A methionine, the very first residue of its chain, lies beside a set of strands on our target, a DUF5675 domain-containing protein from Gammaproteobacteria. Facing that surface is a helical minibinder of 93 residues.

Target sequence: MLTLYRKYFPDRTESELTMPDGTKICFLERPDLNNIPFKSCIPEGVYIVDRDYTGQHQFYRLRDVEGRTDIEIHLANYVHQLAGCLAPCMKIVDGVGINSEAAMDILLEWFGDSSWILEITHELD

Starting binder: QKKKYKRNVRLLGKLLLKIFKSYVKEDPSPETLDNAVDYIENKFDDVPIDADLKEVAKAMIKIIKEFAEKLKKNPDASSYEDLKKEIKKVIDQ

Predicted starting complex, target first:
């Protein structure tokens, strides 16, 4: 079970995930616009993440997102490429994700074809 | 560590209830109840979580299975609110 810690900005959301070995990756998301489809990041909560062999991206997909379909973790560098999906990045500079492919490779090495549990929150415990 | 464990137990309970509700929605039937239980059991066998959390998940899944069996025999035997209360008891231990 991993926790994605969000930081909200008016035009985007930037998040950090720490792998079990301490490796950190970032996520780029849309701003929080009350779960409006195509415009907003998804609600905070806990999700099952499946390996996704469908569609064009074929990386990971979040299950049972309230009011949304096709919420994926996929490669991207810019917020406008996301319709509510999450893009892993090695870092984020001025709202632009850097090296999304390397960050995805880290997820693929940890989880491969397995399902995993992701919590999304802004609260530090 | 104990604080993080209790938080993770609460999150597991919330997740299991969300998945179950998603499958049975507004009109539970023997088929949707069986599909929900089958999905939950199979999915939670394979997810990489700590052994102590996996044991708690098994206890919560047993509660969900028993609730589903009650509803299959009598749709009025219990409510989703009753299920939430039973899961909360495990969380509060």
């Amino acid at each position: 079970m991993l926790t994605l810690y969000r930081k909200y900005f008016p035009d985007r959301t930037e998040s950090e995930l720490t792998m079990p070995d301490g490796t950190k990756i970032c996520f780029l998301e849309r701003p929080d616009l009350n779960n409006i489809p195509f415009k907003s990041c998804i609600p905070e909560g806990v999700y099952i993440v499946d390996r996704d062999y469908t569609g064009q991206h074929q990386f990971y997909r979040l299950r049972d997102v309230e009011g949304r379909t096709d919420i994926e973790i996929h490669l991207a560098n810019y917020v406008h490429q996301l319709a509510g999906c999450l893009a892993p990045c090695m870092k984020i500079v001025d709202g632009v994700g850097i090296n999304s492919e390397a960050a995805m490779d880290i997820l693929l090495e940890w989880f491969g074809d397995s399902s995993w549990i992701l919590e999304i929150t802004h609260e530090l415990d | 560590q104990k604080k993080k464990y209790k938080r993770n137990v609460r999150l597991l309970g919330k997740l299991l209830l969300k998945i179950f509700k998603s499958y049975v929605k507004e009109d539970p039937s023997p088929e949707t109840l069986d599909n929900a239980v089958d999905y939950i059991e199979n999915k939670f066998d394979d997810v990489p979580i700590d052994a102590d959390l996996k044991e708690v998940a098994k206890a919560m899944i047993k509660i969900i299975k028993e609730f589903a069996e009650k509803l299959k025999k009598n749709p009025d035997a219990s409510s989703y609110e009753d299920l939430k209360k039973e899961i909360k008891k495990v969380i509060d231990q």

Every structure here is computed, and every change in binding reflects a model's assessment of the interface rather than a measurement. Each step makes replacements in the best design so far and is compared with it. Residues are the binder's unless identified as the target's.

## Step 1: L15A

In what direction, if any, does L15A move binding?

Prediction: Sharply downward. Leu15, on helix 1, rests against the target's Val46, Tyr47, Ile48 and Ile117. With alanine, the binder can no longer be placed reliably, probably because a methyl group cannot cover this hydrophobic patch. Leucine stays.

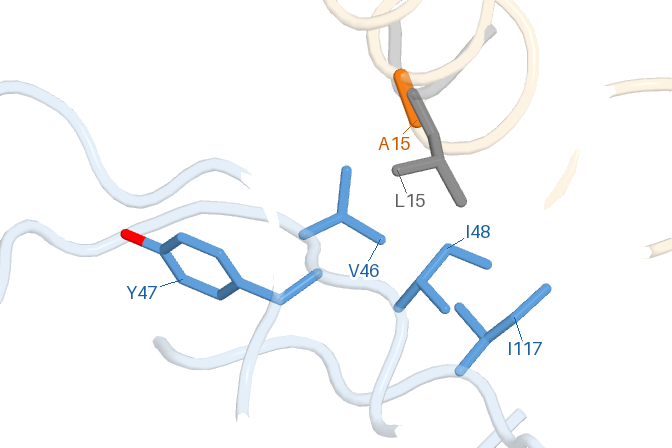
L15A laid onto the earlier pose, with the old side chain gray, the new one orange, and target Val46, Tyr47, Ile48 and Ile117 blue. Throughout, dashed lines are the polar contacts of just the one model drawn; some don't hold up in repeat predictions, and the text doesn't count them.

## Step 2: Y39I

Is the Y39I variant likely to gain or lose affinity?

Prediction: Likely to lose it. Tyr39, on helix 2, leans on target Arg63, whereas isoleucine finds no lasting partner, perhaps for lack of reach. Ser22 also loses its hydrogen bond to target Asp64, and Lys43 its polar links to target Asp50 and Ser115. We keep tyrosine.

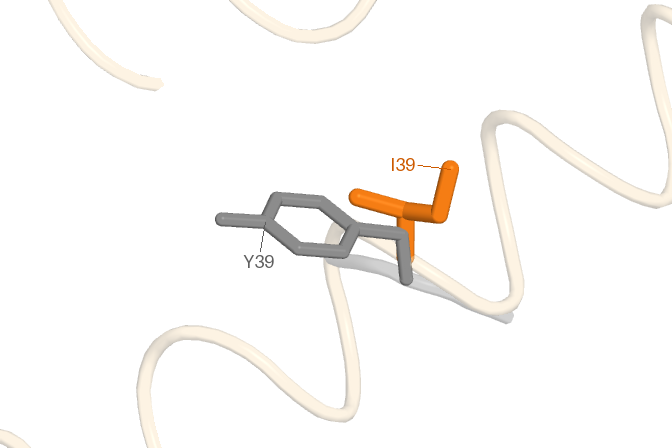
Y39I, with the old binder laid onto the new pose and no target residue near enough to draw.

## Step 3: R7V

What effect does R7V have on affinity?

Prediction: Affinity decreases greatly. Arg7, on helix 1, forms salt bridges with the target's Glu119 and Asp125. Valine, short and uncharged, yields no dependable complex, suggesting that this acidic corner needs a positive partner. Arginine stays.

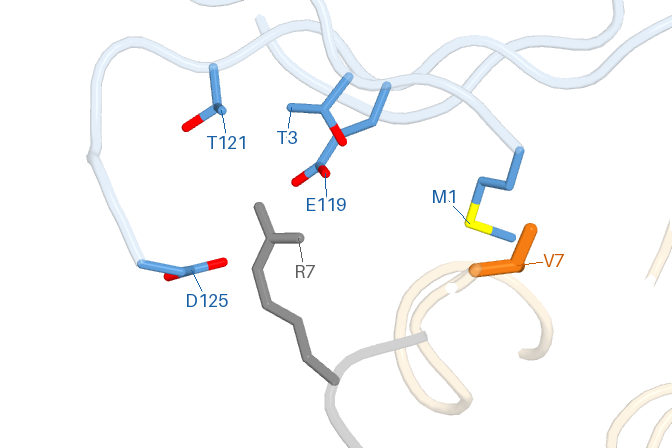
R7V laid onto the earlier pose, near target Met1, Thr3, Glu119 and Asp125.

## Step 4: R7T, L12M, L15I

Would we anticipate weaker binding with R7T, L12M and L15I together?

Prediction: Yes, much weaker. On helix 1, Arg7 meets the acidic corner, Leu12 touches target Met1, and Leu15 covers the hydrophobic patch. The variant has no trustworthy placement and is dropped. Losing the charge could be enough, though these replacements cannot be judged separately.

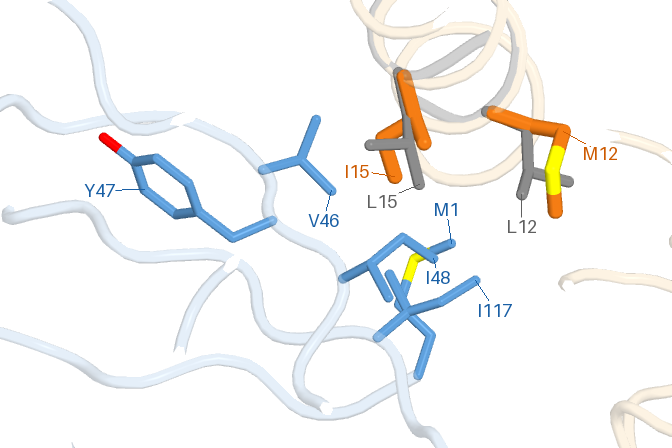
L15I and L12M laid onto the earlier pose, beside target Met1, Val46, Tyr47, Ile48 and Ile117.

## Step 5: K43R

What is your verdict on K43R: help, hindrance or neither?

Prediction: Neither, really. Like Lys43 on helix 2, arginine lies against target Ile48 and pairs with target Asp50. It gives up target Ser115, and some contacts elsewhere lapse, apparently at little cost. Lysine remains.

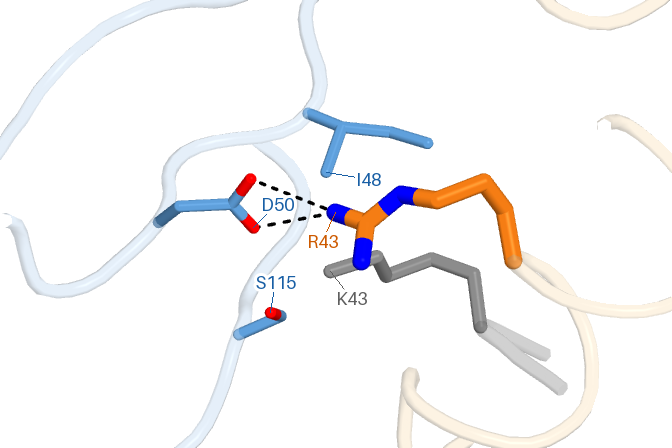
K43R with target Ile48, Asp50 and Ser115.

## Step 6: Y39D, K43Y

Does combining Y39D and K43Y improve, impair or maintain binding?

Prediction: It likely impairs it. Asp39 trades packing on target Arg63 for a salt bridge. Tyr43 still touches the target's Ile48 and Ser115, but lacks lysine's salt bridge and hydrogen bond. Either replacement could be responsible, and neither is kept.

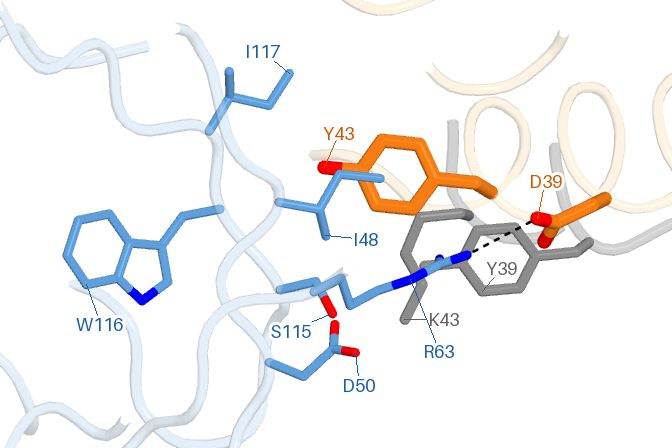
K43Y and Y39D among target Ile48, Asp50, Arg63 and Ser115.

## Step 7: P48Q

Which way, if any, does P48Q move binding?

Prediction: Upward. Pro48, in a loop, sits against the target's Phe111 and Trp116. Glutamine keeps the former contact, hydrogen-bonds to the backbone of target Trp110, and pairs its own backbone with that of target Ser115. Proline has no backbone NH and restricts the chain, so replacing it plausibly permits this pairing. Ile19 and Ile49 also settle onto target Ile48 and Ile117, respectively. P48Q is carried forward.

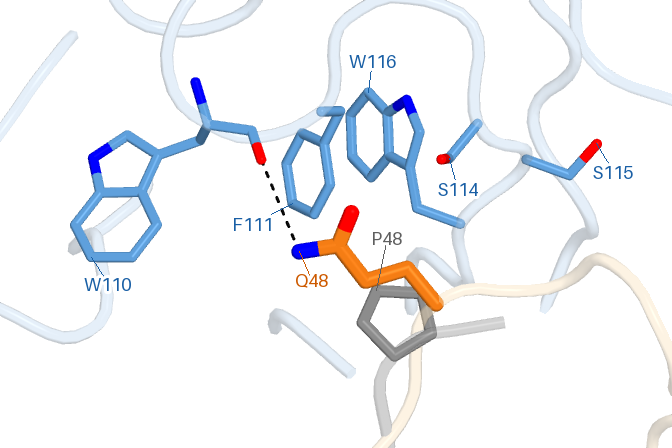
P48Q with target Trp110, Phe111, Ser115 and Trp116.

## Step 8: K14F

Should the K14F variant gain or lose affinity?

Prediction: Likely neither; affinity probably holds. Lys14, on helix 1, only grazes target Val46, and phenylalanine makes no consistent contact, so its ring seems to have nothing to cover. Lysine stays.

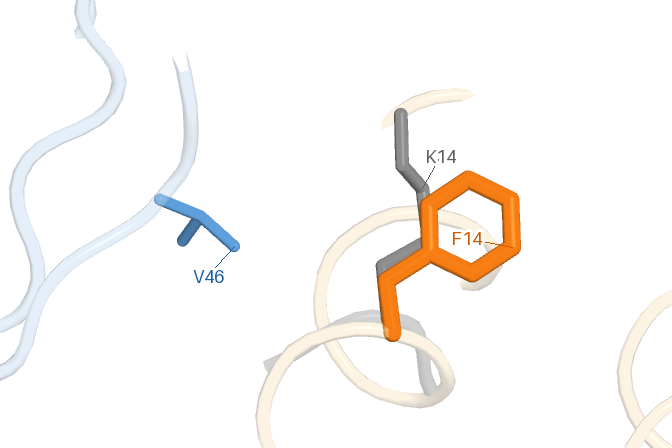
K14F near target Val46.

## Step 9: Q48L

How does Q48L affect affinity?

Prediction: No discernible effect. Leucine loses the hydrogen bond to target Trp110, but retains the contact with target Phe111 and the backbone pairing with target Ser115. The earlier gain therefore probably owes more to the backbone than to glutamine's amide. We continue with Gln48.

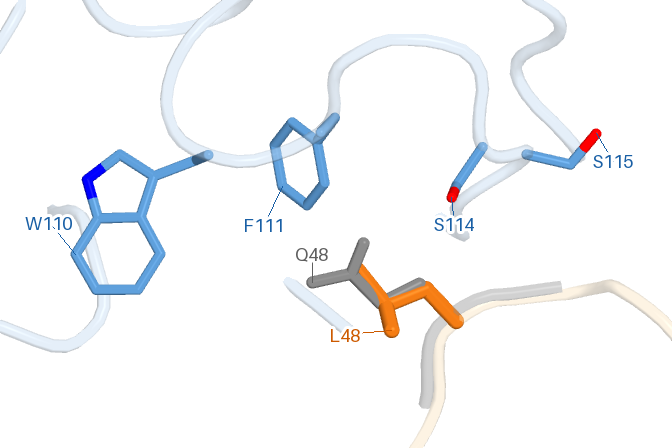
Q48L with target Trp110, Phe111 and Ser115.

## Step 10: S22T

Would we expect S22T to bind less well than the best design so far?

Prediction: No, comparable binding is expected. At this helix 1 position, serine and threonine alike only brush target Asp64. Serine is retained.

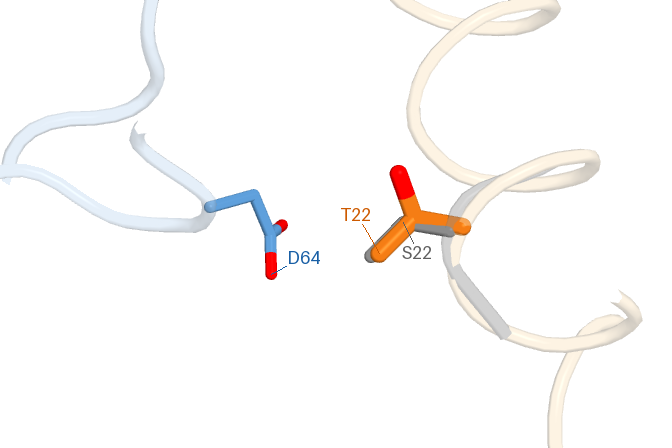
S22T beside target Asp64.

## Step 11: L11V, K18R

Are L11V and K18R together a help, a hindrance or neither?

Prediction: A hindrance. On helix 1, Val11 keeps leucine's contacts with target Met1 and Glu119 and adds target Val46. Arg18 keeps lysine's hydrogen bond to the target's Val46 backbone and also reaches its Asp64. The contacts do not explain the decline, and the pair is dropped.

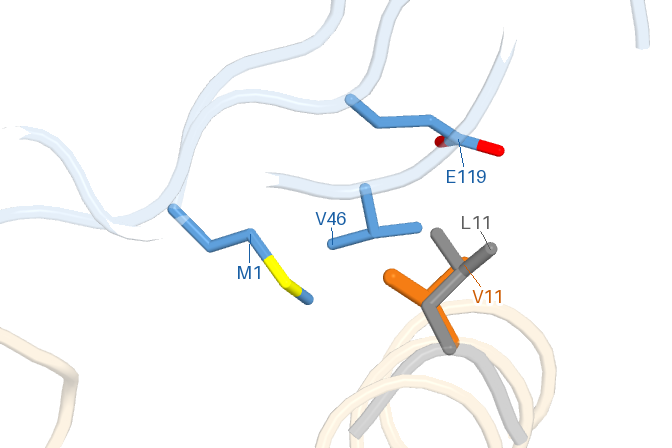
L11V with target Met1, Val46 and Glu119.

## Step 12: D46E

Would you estimate that D46E improves, impairs or maintains binding?

Prediction: It likely maintains it. Asp46, at the end of helix 2, skims the target's Ser114 and Ser115, and the longer glutamate does no more. Aspartate stays.

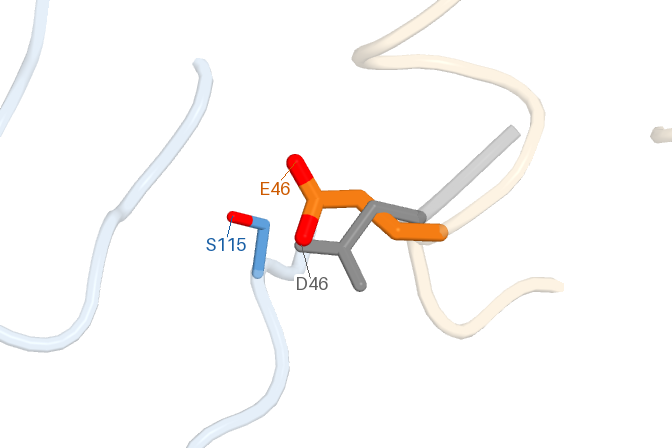
D46E near target Ser115.

## Step 13: R7Y, I19R, I49Y

In what direction, if any, do R7Y, I19R and I49Y move binding?

Prediction: Steeply downward. Beforehand, Arg7 pairs with target Glu119, Ile19 on helix 1 touches target Ile48, and Ile49 in the loop touches target Ile117. Afterward, no convincing arrangement emerges. A lost salt bridge, a charge against a hydrophobic surface and extra bulk could each contribute. None is adopted.

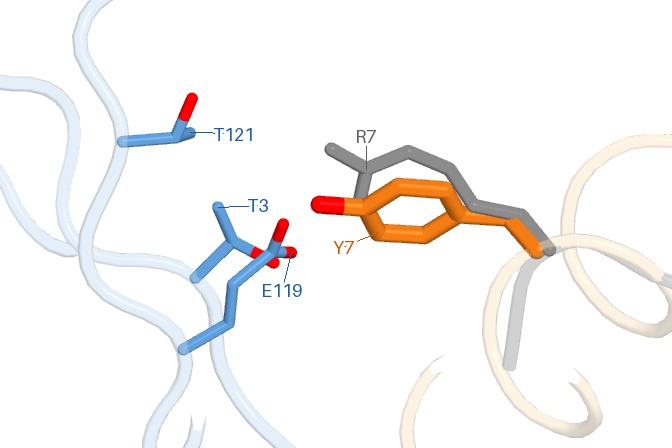
R7Y laid onto the earlier pose, near target Thr3, Glu119 and Thr121.

## Step 14: L11K, K43V

Is a variant with L11K and K43V likely to gain or lose affinity?

Prediction: Likely to lose a great deal. Lys11 keeps leucine's contacts and forms a salt bridge with target Glu119, but Arg7 loses its own, as though they compete. Val43 still touches target Ile48, without lysine's polar links to target Asp50 and Ser115. Leu15 also leaves target Tyr47. We cannot divide the blame, and both replacements are dropped.

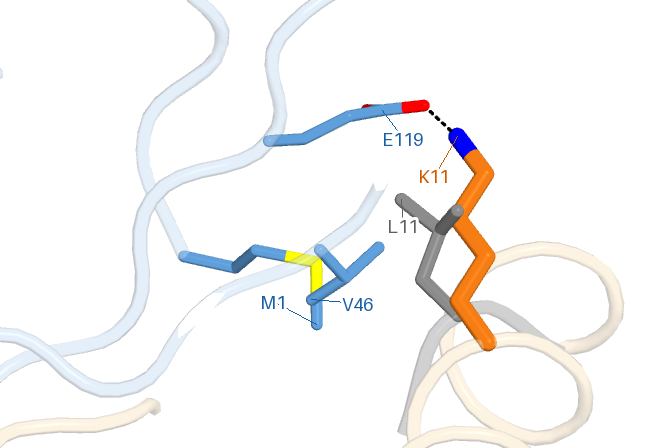
L11K with target Met1, Val46 and Glu119.

## Step 15: K18N, S22V, Y23Q

What do K18N, S22V and Y23Q do to affinity?

Prediction: Affinity increases. Along helix 1, position 18 moves its hydrogen bond from the target's Val46 backbone to its Asp64 backbone. Ser22 and Tyr23 hardly reach the target, whereas Val22 rests on its Asp64 and Glu66, and Gln23 hydrogen-bonds to its Asp64. Ile19 and Tyr39 engage that aspartate too, although Lys43 loses its bond to target Ser115. A closer fit around the target's Asp64 loop is a plausible explanation, and all three go forward as a group.

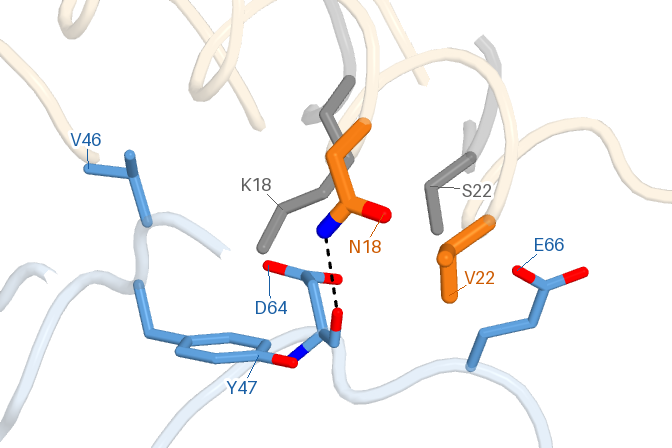
K18N and S22V with target Val46, Tyr47, Asp64 and Glu66.

## Step 16: Q1S, A59E

Would we anticipate weaker binding with Q1S and A59E?

Prediction: No, we would anticipate better binding. Neither position 1, at the chain's tip, nor position 59, on helix 3, has a lasting target contact before or after, so the contacts offer no explanation. Both replacements are kept.

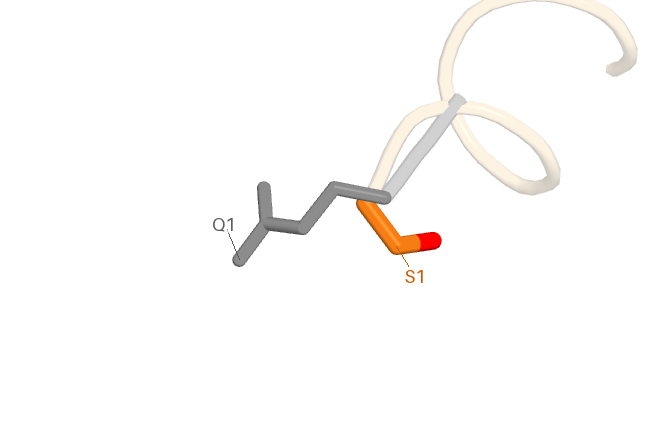
Q1S, with no target residue near enough to draw.

## Step 17: R7K

Your verdict on R7K: help, hindrance or neither?

Prediction: Neither. Lysine preserves the salt bridges to target Glu119 and Asp125 and adds a hydrogen bond to target Thr3, while some packing elsewhere slips. Set beside valine, threonine and tyrosine, this suggests that a long, positive side chain is what matters. Arg7 remains.

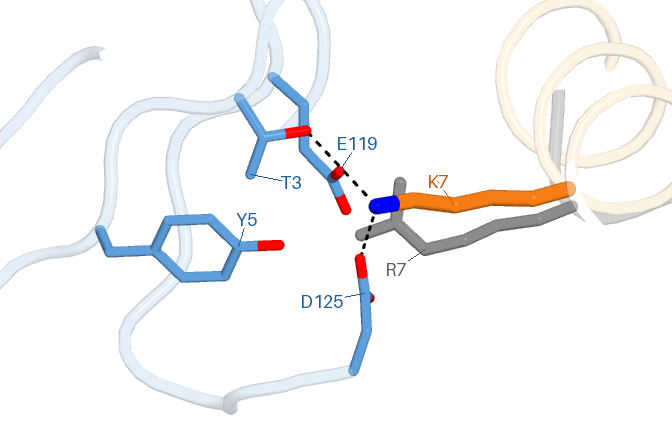
R7K with target Thr3, Tyr5, Glu119 and Asp125.

## Step 18: S78A

Does S78A improve, impair or maintain binding?

Prediction: It likely maintains it. This loop position has no regular partner on the target as either serine or alanine. Serine stays.

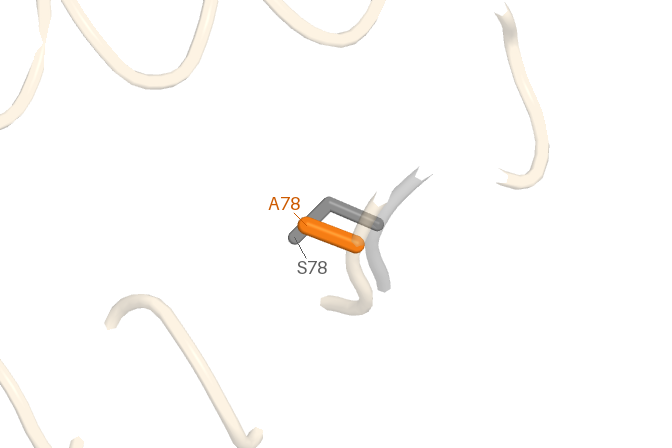
S78A, with no target residue close enough to show.

## Step 19: N8T, L15F, K43Y

Which way, if any, do N8T, L15F and K43Y move binding?

Prediction: Neither way; it stays put. The binder itself shifts. Thr8, on helix 1, keeps asparagine's contact with target Met1 and hydrogen-bonds to target Glu119. Phe15 stays on the hydrophobic patch but exchanges the target's Ile117 for its Asp64. Tyr43 gives up target Asp50 and bonds to target Arg63 and Asp64. Meanwhile, Leu11 and Leu12 leave target Met1, and Asn18 loses its hydrogen bond. Gains and losses appear to cancel, and the set is not adopted.

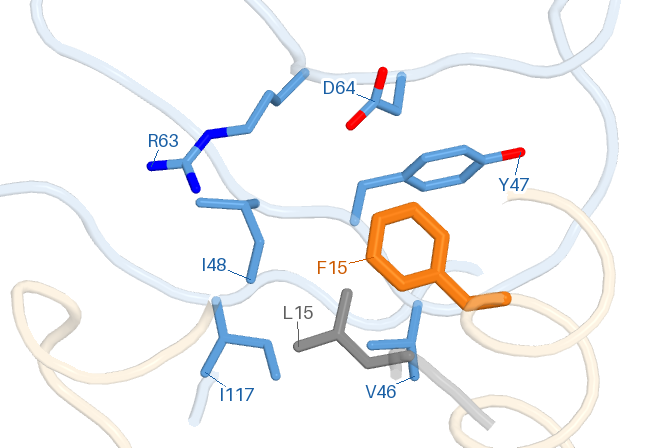
L15F with target Val46, Tyr47, Ile48, Asp64 and Ile117.

## What the target wants

The best design overall carries Q1S, K18N, S22V, Y23Q, P48Q and A59E. It is predicted to bind far better than the starting binder, with a confidently modelled interface.

Final binder: SKKKYKRNVRLLGKLLLNIFKVQVKEDPSPETLDNAVDYIENKFDDVQIDADLKEVAKEMIKIIKEFAEKLKKNPDASSYEDLKKEIKKVIDQ

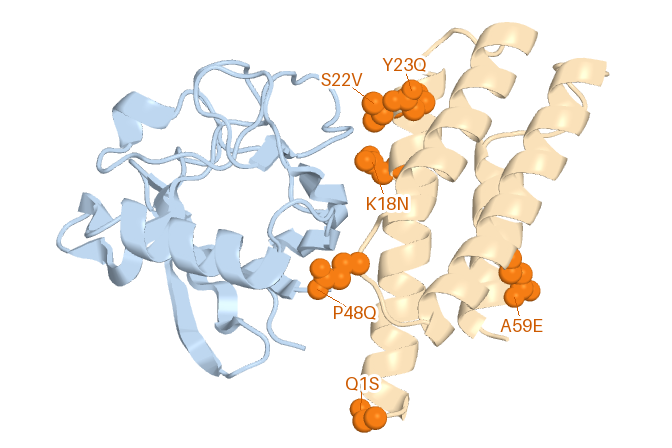
The whole final complex, with the target pale blue, the binder pale orange, and side chains that differ from the start as orange spheres.

The predictions favor a large hydrophobic side chain at binder position 15, over the target's Val46, Tyr47, Ile48 and Ile117, and arginine or lysine at position 7, facing its Glu119 and Asp125. Between them, Leu11 and Leu12 cover target Met1, though neither is tested alone.

At position 48 they favor glutamine or leucine over proline, apparently to let the backbone pair with target Ser115. Around target Asp64 they favor Asn18, Val22 and Gln23 as a set, with Tyr39 alongside. Lysine or arginine at position 43 suits the target's Ile48 and Asp50; tyrosine there breaks even only in a combination that shifts the pose.

They argue against shrinking Leu15 to alanine, removing the charge at position 7, replacing Tyr39 with isoleucine, or combining a lysine at 11 with a valine at 43. A new salt bridge or hydrogen bond does not ensure better predicted binding, so each should be weighed against what it displaces.